The target is the outer membrane lipoprotein carrier protein LolA from Bacteroidota.

Target sequence: MNCNPKEEPSAMRKILLATIAICLLINPMSYAQAQPEADDSENPIVVKFVNQLLKLKTLKAHVETKMDNQQSNVKLNYKGDIEMRGAEYKFKGMGMEVYSNGKERWQYLPKEKEVTVYAVDSADQSPMTHPLAILKNYRQMYKVRFRGERKEKKVTYYDISLYPKDLNAPYSQIHLAILKKDLAPAKITYRGKDGVHYTIEITSFQPDAILSKDFARDPRRIRGVEVVDLR

Starting minibinder: MSLRKKLIILLNELSKAKTKEEKEKIIDEFLKEHPEEEVLKTLKDQYFKPAIAIAVGFGGINQAILVMEHIEKLKEKRKKK

Structure prediction before any mutation:
């Protein structure tokens, strides 16, 4: 963590000084002299949450995702249902279906009768493409900050911040809100360094769910589809 | 191959490019073979519809915005400002 302030006009110096003071109040460990490298990766709640998810054979969830591109002032909302089994998944929502066997991703547009095929890059550790790999390797990938409890109406959450250890990562932070009651994930926030922010609301979470009959179908086999192969 | 499908390929290439300069070069090469107004129309008509926006993903939408902004910048350079 290396902040090197630039020379700025006097108004910007006031903003810079206020920013430094806020950072010191929010992150007291960065100001401490005694113990570097302290983080919450072994916090019992964090460990239990991760292990609980890794034990699931299957799951279903309903998600509502917001994308906020702050540089262009574009905001988009998507929603749909996700089914997962290990690295395999299916998404369905807003007139689209996505299928993945963990090595390839097929994006199917039924109205357009079009399937786009992508390779899944196993070296890509993005939380948007490899959520299971994030869970398995979180200690190596992130500095973890357990933020404690937060009540919102009658629901209590645990808040967890993840800061990538790789300084070249295209994002600065992932934030998790998990339910205190059962440690189910409730919200994921991703802060891209390019000014694009994602918020994923998990409004339904069904561990060990029975998957749909077409969970593992190959949409390229659907009659009349055109295939765009981008592998 | 239709322009829509060629744009899907373009947006995928832009997602793999690492610098703004690489992305701009890729866009400039694409525009040599595809009129700016057809590209803008196709992106506006097809990539911001809910179903197609989901199909290209959030990353693809951001690359589509980049292409449209680059075209607008090129148009501003050609205007007598």
């Amino acid at each position: 963590m290396n902040c090197n302030p630039k020379e700025e006009p006097s108004a910007m110096r006031k903003i810079l000084l206020a920013t430094i003071a806020i950072c010191l109040l929010i992150n007291p460990m960065s100001y401490a002299q005694a113990q570097p490298e302290a983080d919450d990766s072994e916090n019992p709640i964090v460990v239990k949450f991760v292990n609980q998810l890794l034990k699931l054979k299957t799951l279903k969830a309903h998600v509502e995702t917001k994308m906020d591109n702050q540089q262009s002032n574009v905001k988009l909302n998507y929603k749909g249902d996700i089914e997962m089994r290990g690295a395999e998944y299916k998404f369905k929502g807003m007139g689209m279906e996505v299928y993945s066997n963990g090595k390839e991703r097929w994006q199917y547009l039924p109205k357009e009768k079009e399937v786009t095929v992508y390779a899944v890059d196993s070296a890509d550790q993005s939380p948007m493409t490899h959520p299971l790999a994030i869970l398995k390797n979180y200690r190596q990938m992130y500095k973890v900050r357990f933020r404690g409890e937060r009540k919102e109406k009658k629901v209590t959450y645990y808040d967890i911040s993840l800061y990538p250890k790789d300084l070249n990562a295209p994002y600065s932070q992932i934030h998790l809100a998990i339910l205190k009651k059962d440690l189910a994930p409730a919200k994921i926030t991703y802060r891209g360094k390019d000014g694009v922010h994602y918020t994923i609301e998990i409004t339904s979470f069904q561990p060990d769910a029975i998957l749909s009959k077409d969970f593992a179908r190959d949409p390229r086999r659907i009659r009349g589809v055109e295939v765009v192969d981008l592998r | 191959m239709s322009l829509r499908k060629k744009l899907i390929i373009l947006l995928n290439e832009l997602s793999k490019a690492k610098t703004k300069e690489e992305k701009e070069k890729i866009i400039d090469e694409f525009l040599k073979e595809h009129p700016e107004e057809e590209v803008l129309k196709t992106l506006k008509d097809q990539y911001f519809k809910p179903a197609i926006a989901i199909a290209v993903g959030f990353g693809g939408i951001n690359q589509a915005i980049l292409v449209m902004e680059h075209i607008e910048k090129l148009k501003e350079k050609r205007k007598k400002k």

However plausible, the structures and binding effects described here are computed, not measured.

Round 1 changes the binder from I to M at position 54 and V to G at position 56, both in helix 4. I54 nestles among the target's Y78, F91, M94 and M96, while V56 grazes its Q107. The result is a better predicted binder and becomes the current lead. In a shifted pose, M54 rests on target M96 alone, and binder P50 gains target L109. Glycine may give the helix room to resettle, though neither replacement is tested separately.

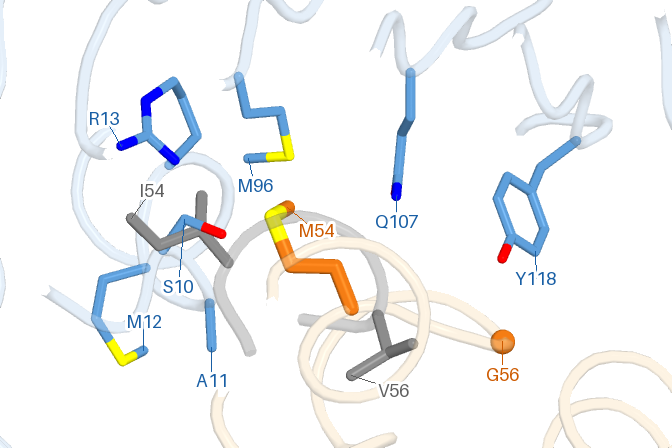
I to M at position 54 and V to G at position 56 near target M96, Q107 and Y118, with old side chains gray, new ones orange and target residues blue. The close-ups each come from a single predicted structure, whose polar contacts are dashed; the discussion ignores those that don't recur across predictions.

Round 2 tries K to E at position 49 and N to M at position 62. K49 has no lasting contact, whereas N62, in helix 5, hydrogen-bonds to target N69 and leans on V196. The predicted effect is negative. M62 only brushes target Y198, and losing the hydrogen bond may outweigh packing gained elsewhere.

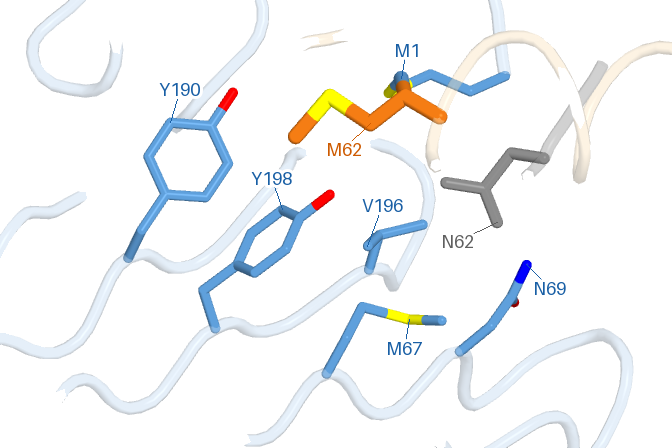
N to M at position 62, beside target N69, V196 and Y198.

Round 3 brings N to L at position 12 and E to K at position 69. N12 lightly touches target Y118 and L230, and E69 skims target S72. This is a far poorer predicted binder. It cannot be placed reliably, so contacts offer no explanation.

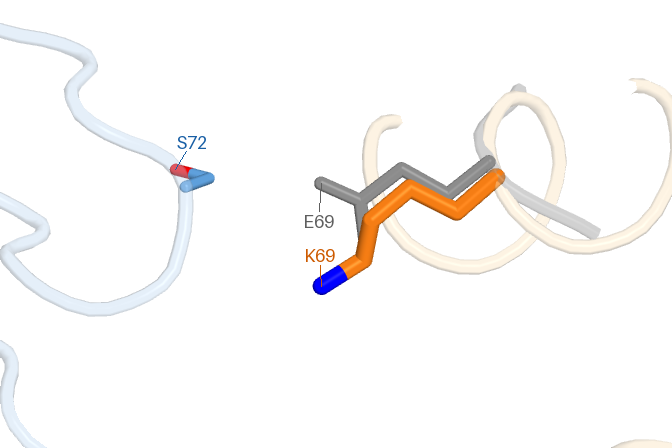
E to K at position 69, overlaid on the earlier pose near target S72.

Round 4 combines K to E at position 18, M to I at position 54 and A to G at position 55. K18, in a loop, has no stable partner, M54 rests on target M96, and A55 grazes target Y118. Binding is predicted to weaken. The binder moves and none of the new residues holds a contact, suggesting a less well seated helix 4.

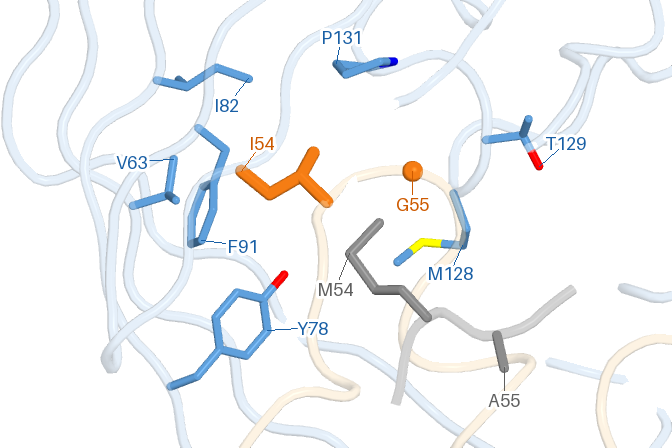
M to I at position 54 and A to G at position 55, with target Y78 and F91.

In round 5, the replacements are G to Q at position 57 and I to L at position 61. The loop residue G57 brushes target R105 and Y118, and I61 lies against target L76. The pair is predicted to be damaging. L61 adds target M67, but binder P50 leaves target L109. The loop may need glycine's flexibility.

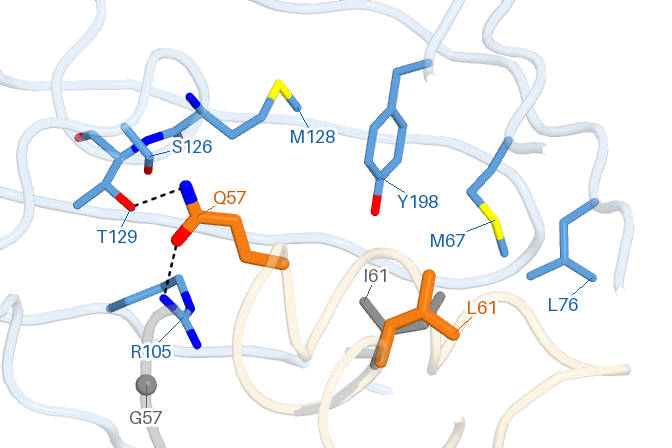
G to Q at position 57 and I to L at position 61, near target M67, L76 and R105.

Round 6 makes three replacements: I to E at position 8, Y to F at position 47 and E to K at position 69. I8 skims target T116, Y118 and L230, Y47 has no regular partner, and E69 grazes target S72. The predicted effect is strongly negative, with no dependable pose. Round 3 shares the charge reversal at position 69, making it a suspect, though an unproven one.

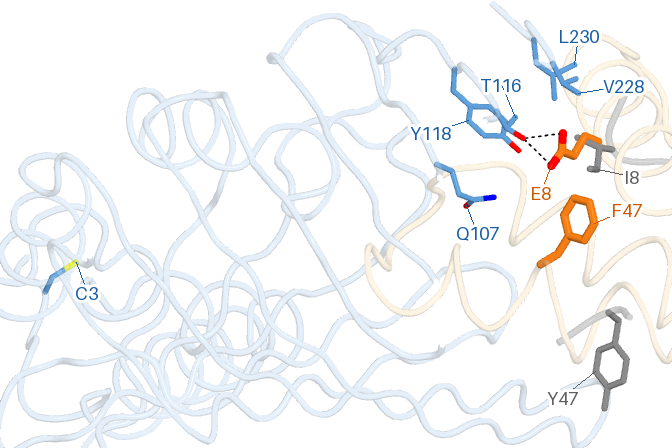
I to E at position 8 and Y to F at position 47, with target T116, Y118 and L230.

Round 7 tests M to F at position 54 and G to E at position 57, where M54 meets target M96 and G57 lightly touches target R105 and Y118. The variant is a poorer predicted binder. F54 finds target F91 and E57 forms a salt bridge with target R105, yet binder P50 again loses target L109. Attractive local contacts may not repay a shift in pose.

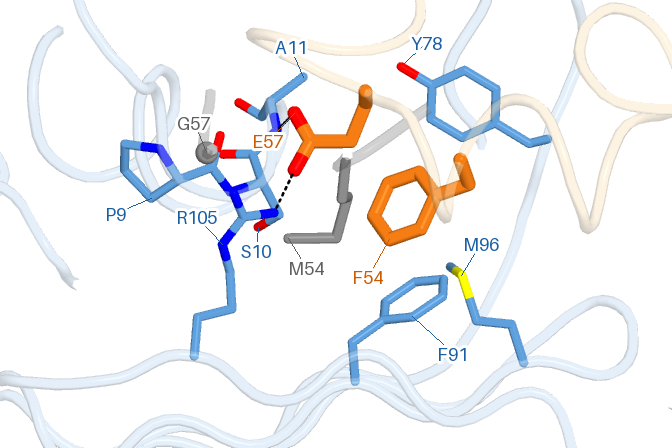
M to F at position 54 and G to E at position 57, near target F91, M96 and R105.

Round 8 introduces R to H at position 4, Y to T at position 47 and A to V at position 51. R4, in helix 1, forms a salt bridge with target E114, Y47 lacks a steady partner, and A51 brushes target L109. Together they are predicted to weaken binding. V51 settles onto L109, but H4 offers E114 only a hydrogen bond, and binder N62 lets go of target N69. Those polar losses may dominate.

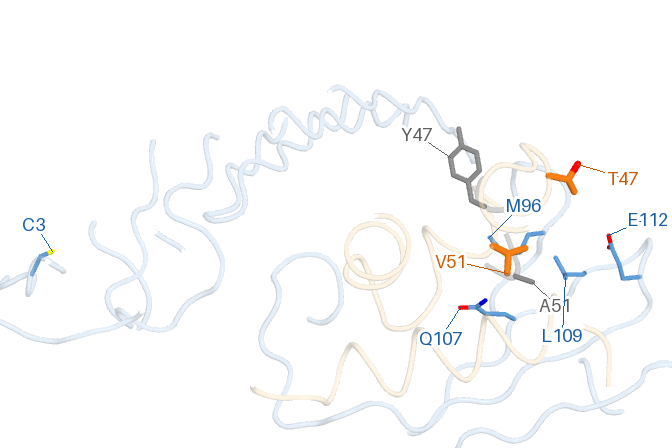
A to V at position 51 and Y to T at position 47, near target L109 and E112.

Round 9 changes A to L at position 51, M to Q at position 54 and N to L at position 62. On the target, A51 grazes L109, M54 meets M96, and N62 engages N69 and V196. The combination is predicted to be severely damaging, and no trustworthy pose emerges. Polar glutamine facing a greasy patch is one possible cause.

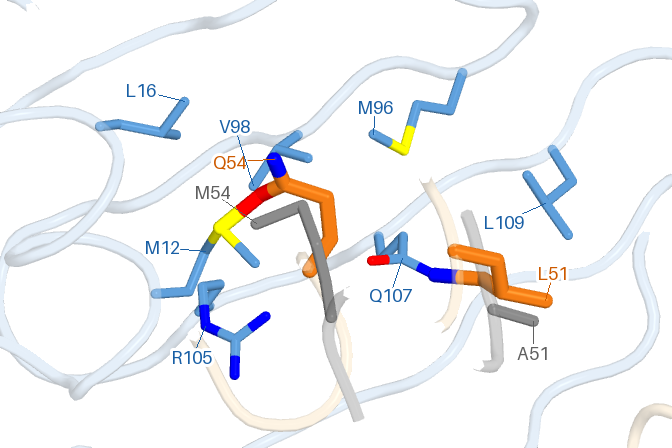
M to Q at position 54 and A to L at position 51, with target M96 and L109.

Round 10 tries I to W at position 8, N to F at position 12 and N to M at position 62. I8 and N12 both skim target Y118 and L230, while N62 hydrogen-bonds to target N69. Predicted binding weakens sharply. The placement is uncertain, so crowding by the bulky rings on helix 1 is only a guess.

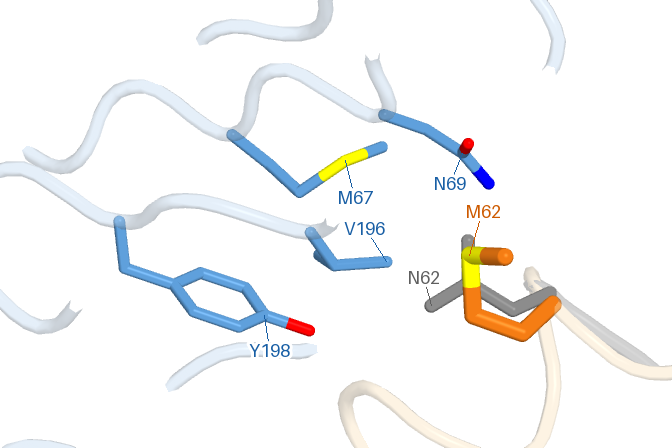
N to M at position 62, overlaid on the earlier pose near target N69 and V196.

Round 11 pairs A to G at position 55 with F to R at position 58. The old residues lightly touch target Y118 and Y198, respectively. The predicted effect is negative. Neither newcomer keeps a contact, and binder P50 and N62 lose their holds on target L109 and N69. Charged arginine probably suits this site less well than a nonpolar ring.

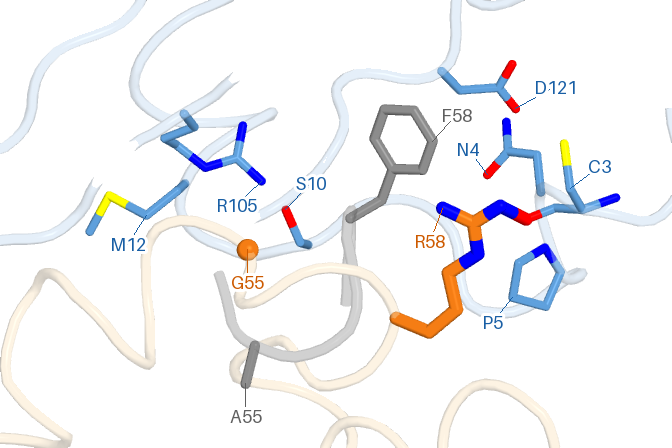
F to R at position 58 and A to G at position 55, with target R105 and D121.

Round 12 combines A to L at position 51, M to I at position 54 and G to V at position 56. On the target, A51 brushes L109, M54 rests on M96, and G56 skims R105 and Y118. A much poorer predicted binder results, without a reliable pose. This is simply the starting sequence plus L51, which casts suspicion on the leucine also present in round 9.

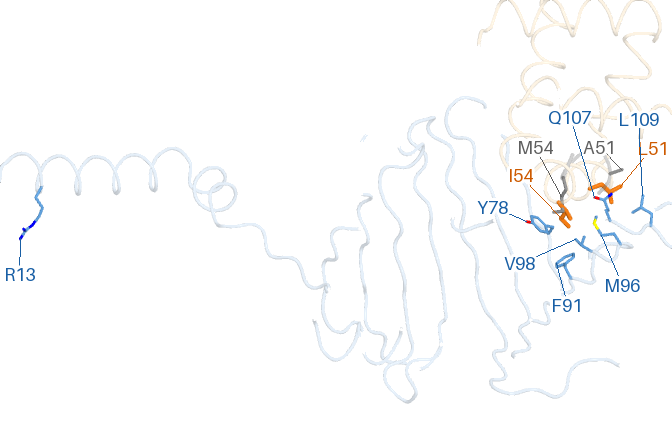
M to I at position 54 and A to L at position 51, with target F91, M96 and L109.

Round 13 brings K to E at position 18 and K to L at position 49. Neither lysine contacts the target consistently. The pair is predicted to be advantageous and enters the current lead. L49 grazes target V74, K75 and L76, and the pose shifts: binder Y47 reaches target M94, and binder P50 trades target L109 for L76 and Y78. This hydrophobic packing may outweigh losing the binder's R4 salt bridge and I61 contact. E18 stays out of contact, though it could still contribute.

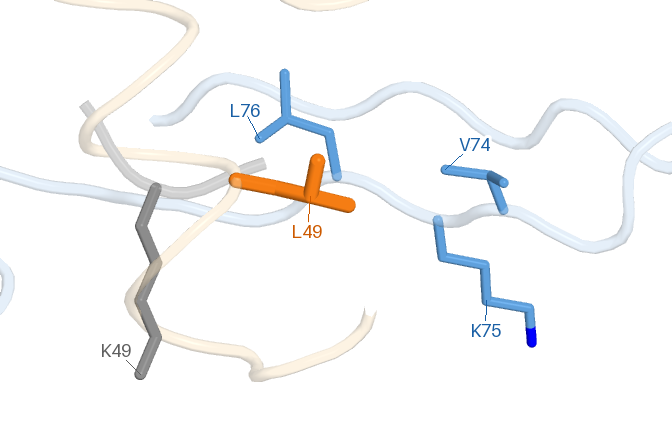
K to L at position 49, beside target V74, K75 and L76.

Round 14 tests A to I at position 51 and A to G at position 55. In the current lead, these alanines make backbone hydrogen bonds to target Q107 and R105, respectively, and A55 also leans on target Y118. The replacements are predicted to strengthen binding and are kept. Both bonds survive, I51 presses against target M96 and L109, and binder R4 and K5 gain salt bridges to target E112 and E114. Isoleucine plausibly fills hydrophobic space. The earlier setbacks involving V51, L51 and G55 may reflect side-chain shape, a different pose or their companion replacements.

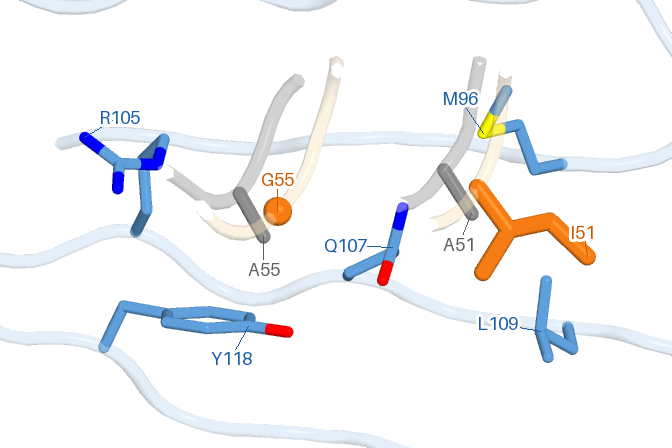
A to G at position 55 and A to I at position 51, near target M96, R105, Q107 and L109.

Round 15 changes A to L at position 53, M to I at position 54 and F to M at position 58. On the target, A53 touches L76; M54 sits among Y78, F91, M96 and V98; and F58 contacts S126, M128, Y190 and Y198. The predicted effect is strongly negative. L53 adds target Y78 and I54 keeps the same partners, but M58 reaches only target M67 and Y198. Losing the ring is a likely cause, alongside lost packing elsewhere on target V74 and L76.

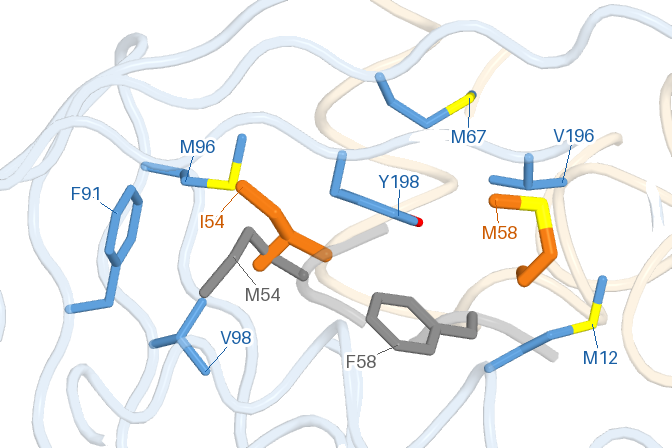
M to I at position 54 and F to M at position 58, near target M67, F91, M96 and Y198.

Round 16 introduces P to T at position 50, M to I at position 54 and G to S at position 60. P50 lies against target L76 and Y78, M54 occupies the same hydrophobic patch, and G60 has no stable contact. This is a better predicted binder and becomes the current lead. T50 meets target Y78 and M94, I54 exchanges target V98 for M94, and S60 remains unengaged. Binder Q46 gains a hydrogen bond to the backbone of target K75, and binder R4 returns to target E114. Helix 4 may fit more snugly, but I54 also appears in poorer variants, so the credit belongs to the combination.

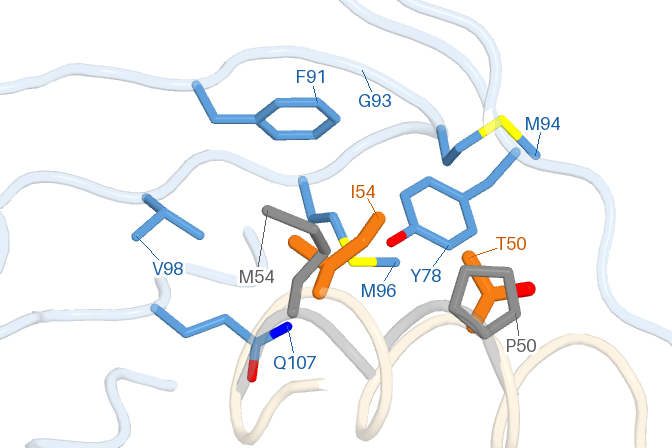
M to I at position 54 and P to T at position 50, near target Y78, F91, M94 and M96.

That design is the best overall, a far better predicted binder than the start, with a confidently modelled interface. It carries E18, L49, T50, I51, G55, G56 and S60, with position 54 back at isoleucine.

Final sequence: MSLRKKLIILLNELSKAETKEEKEKIIDEFLKEHPEEEVLKTLKDQYFLTIIAIGGGFGSINQAILVMEHIEKLKEKRKKK

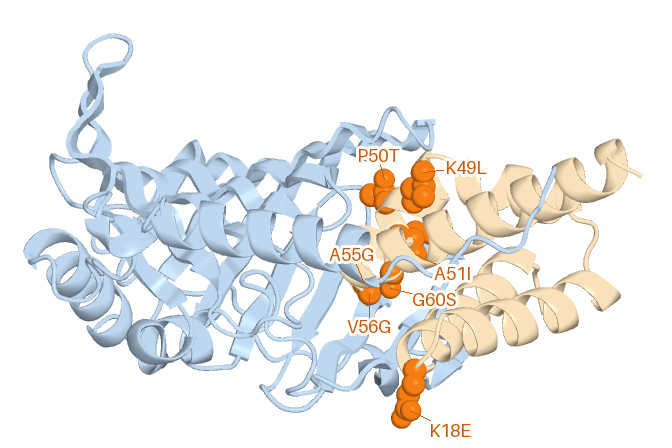
The final complex, with the target pale blue, the binder pale orange and side chains that differ from the start as orange spheres.

The predictions favor a largely hydrophobic helix 4: I54 against target Y78, F91, M94 and M96, I51 against target M96 and L109, and L49 and T50 alongside. Binder positions 51 and 55 add backbone hydrogen bonds, and glycines at 55 to 57 suit the best design. Position 58 appears to want an aromatic ring near target Y190 and Y198, while positive side chains at 4 and 5 complement target E114 and E226.

The predictions disfavor combinations that remove the binder's F58 or N62, enlarge G57, or introduce L51, Q54, K69, a charge or large ring at position 8, or a bulky hydrophobic residue at 12. Because every round changes several residues, each of these preferences remains an inference.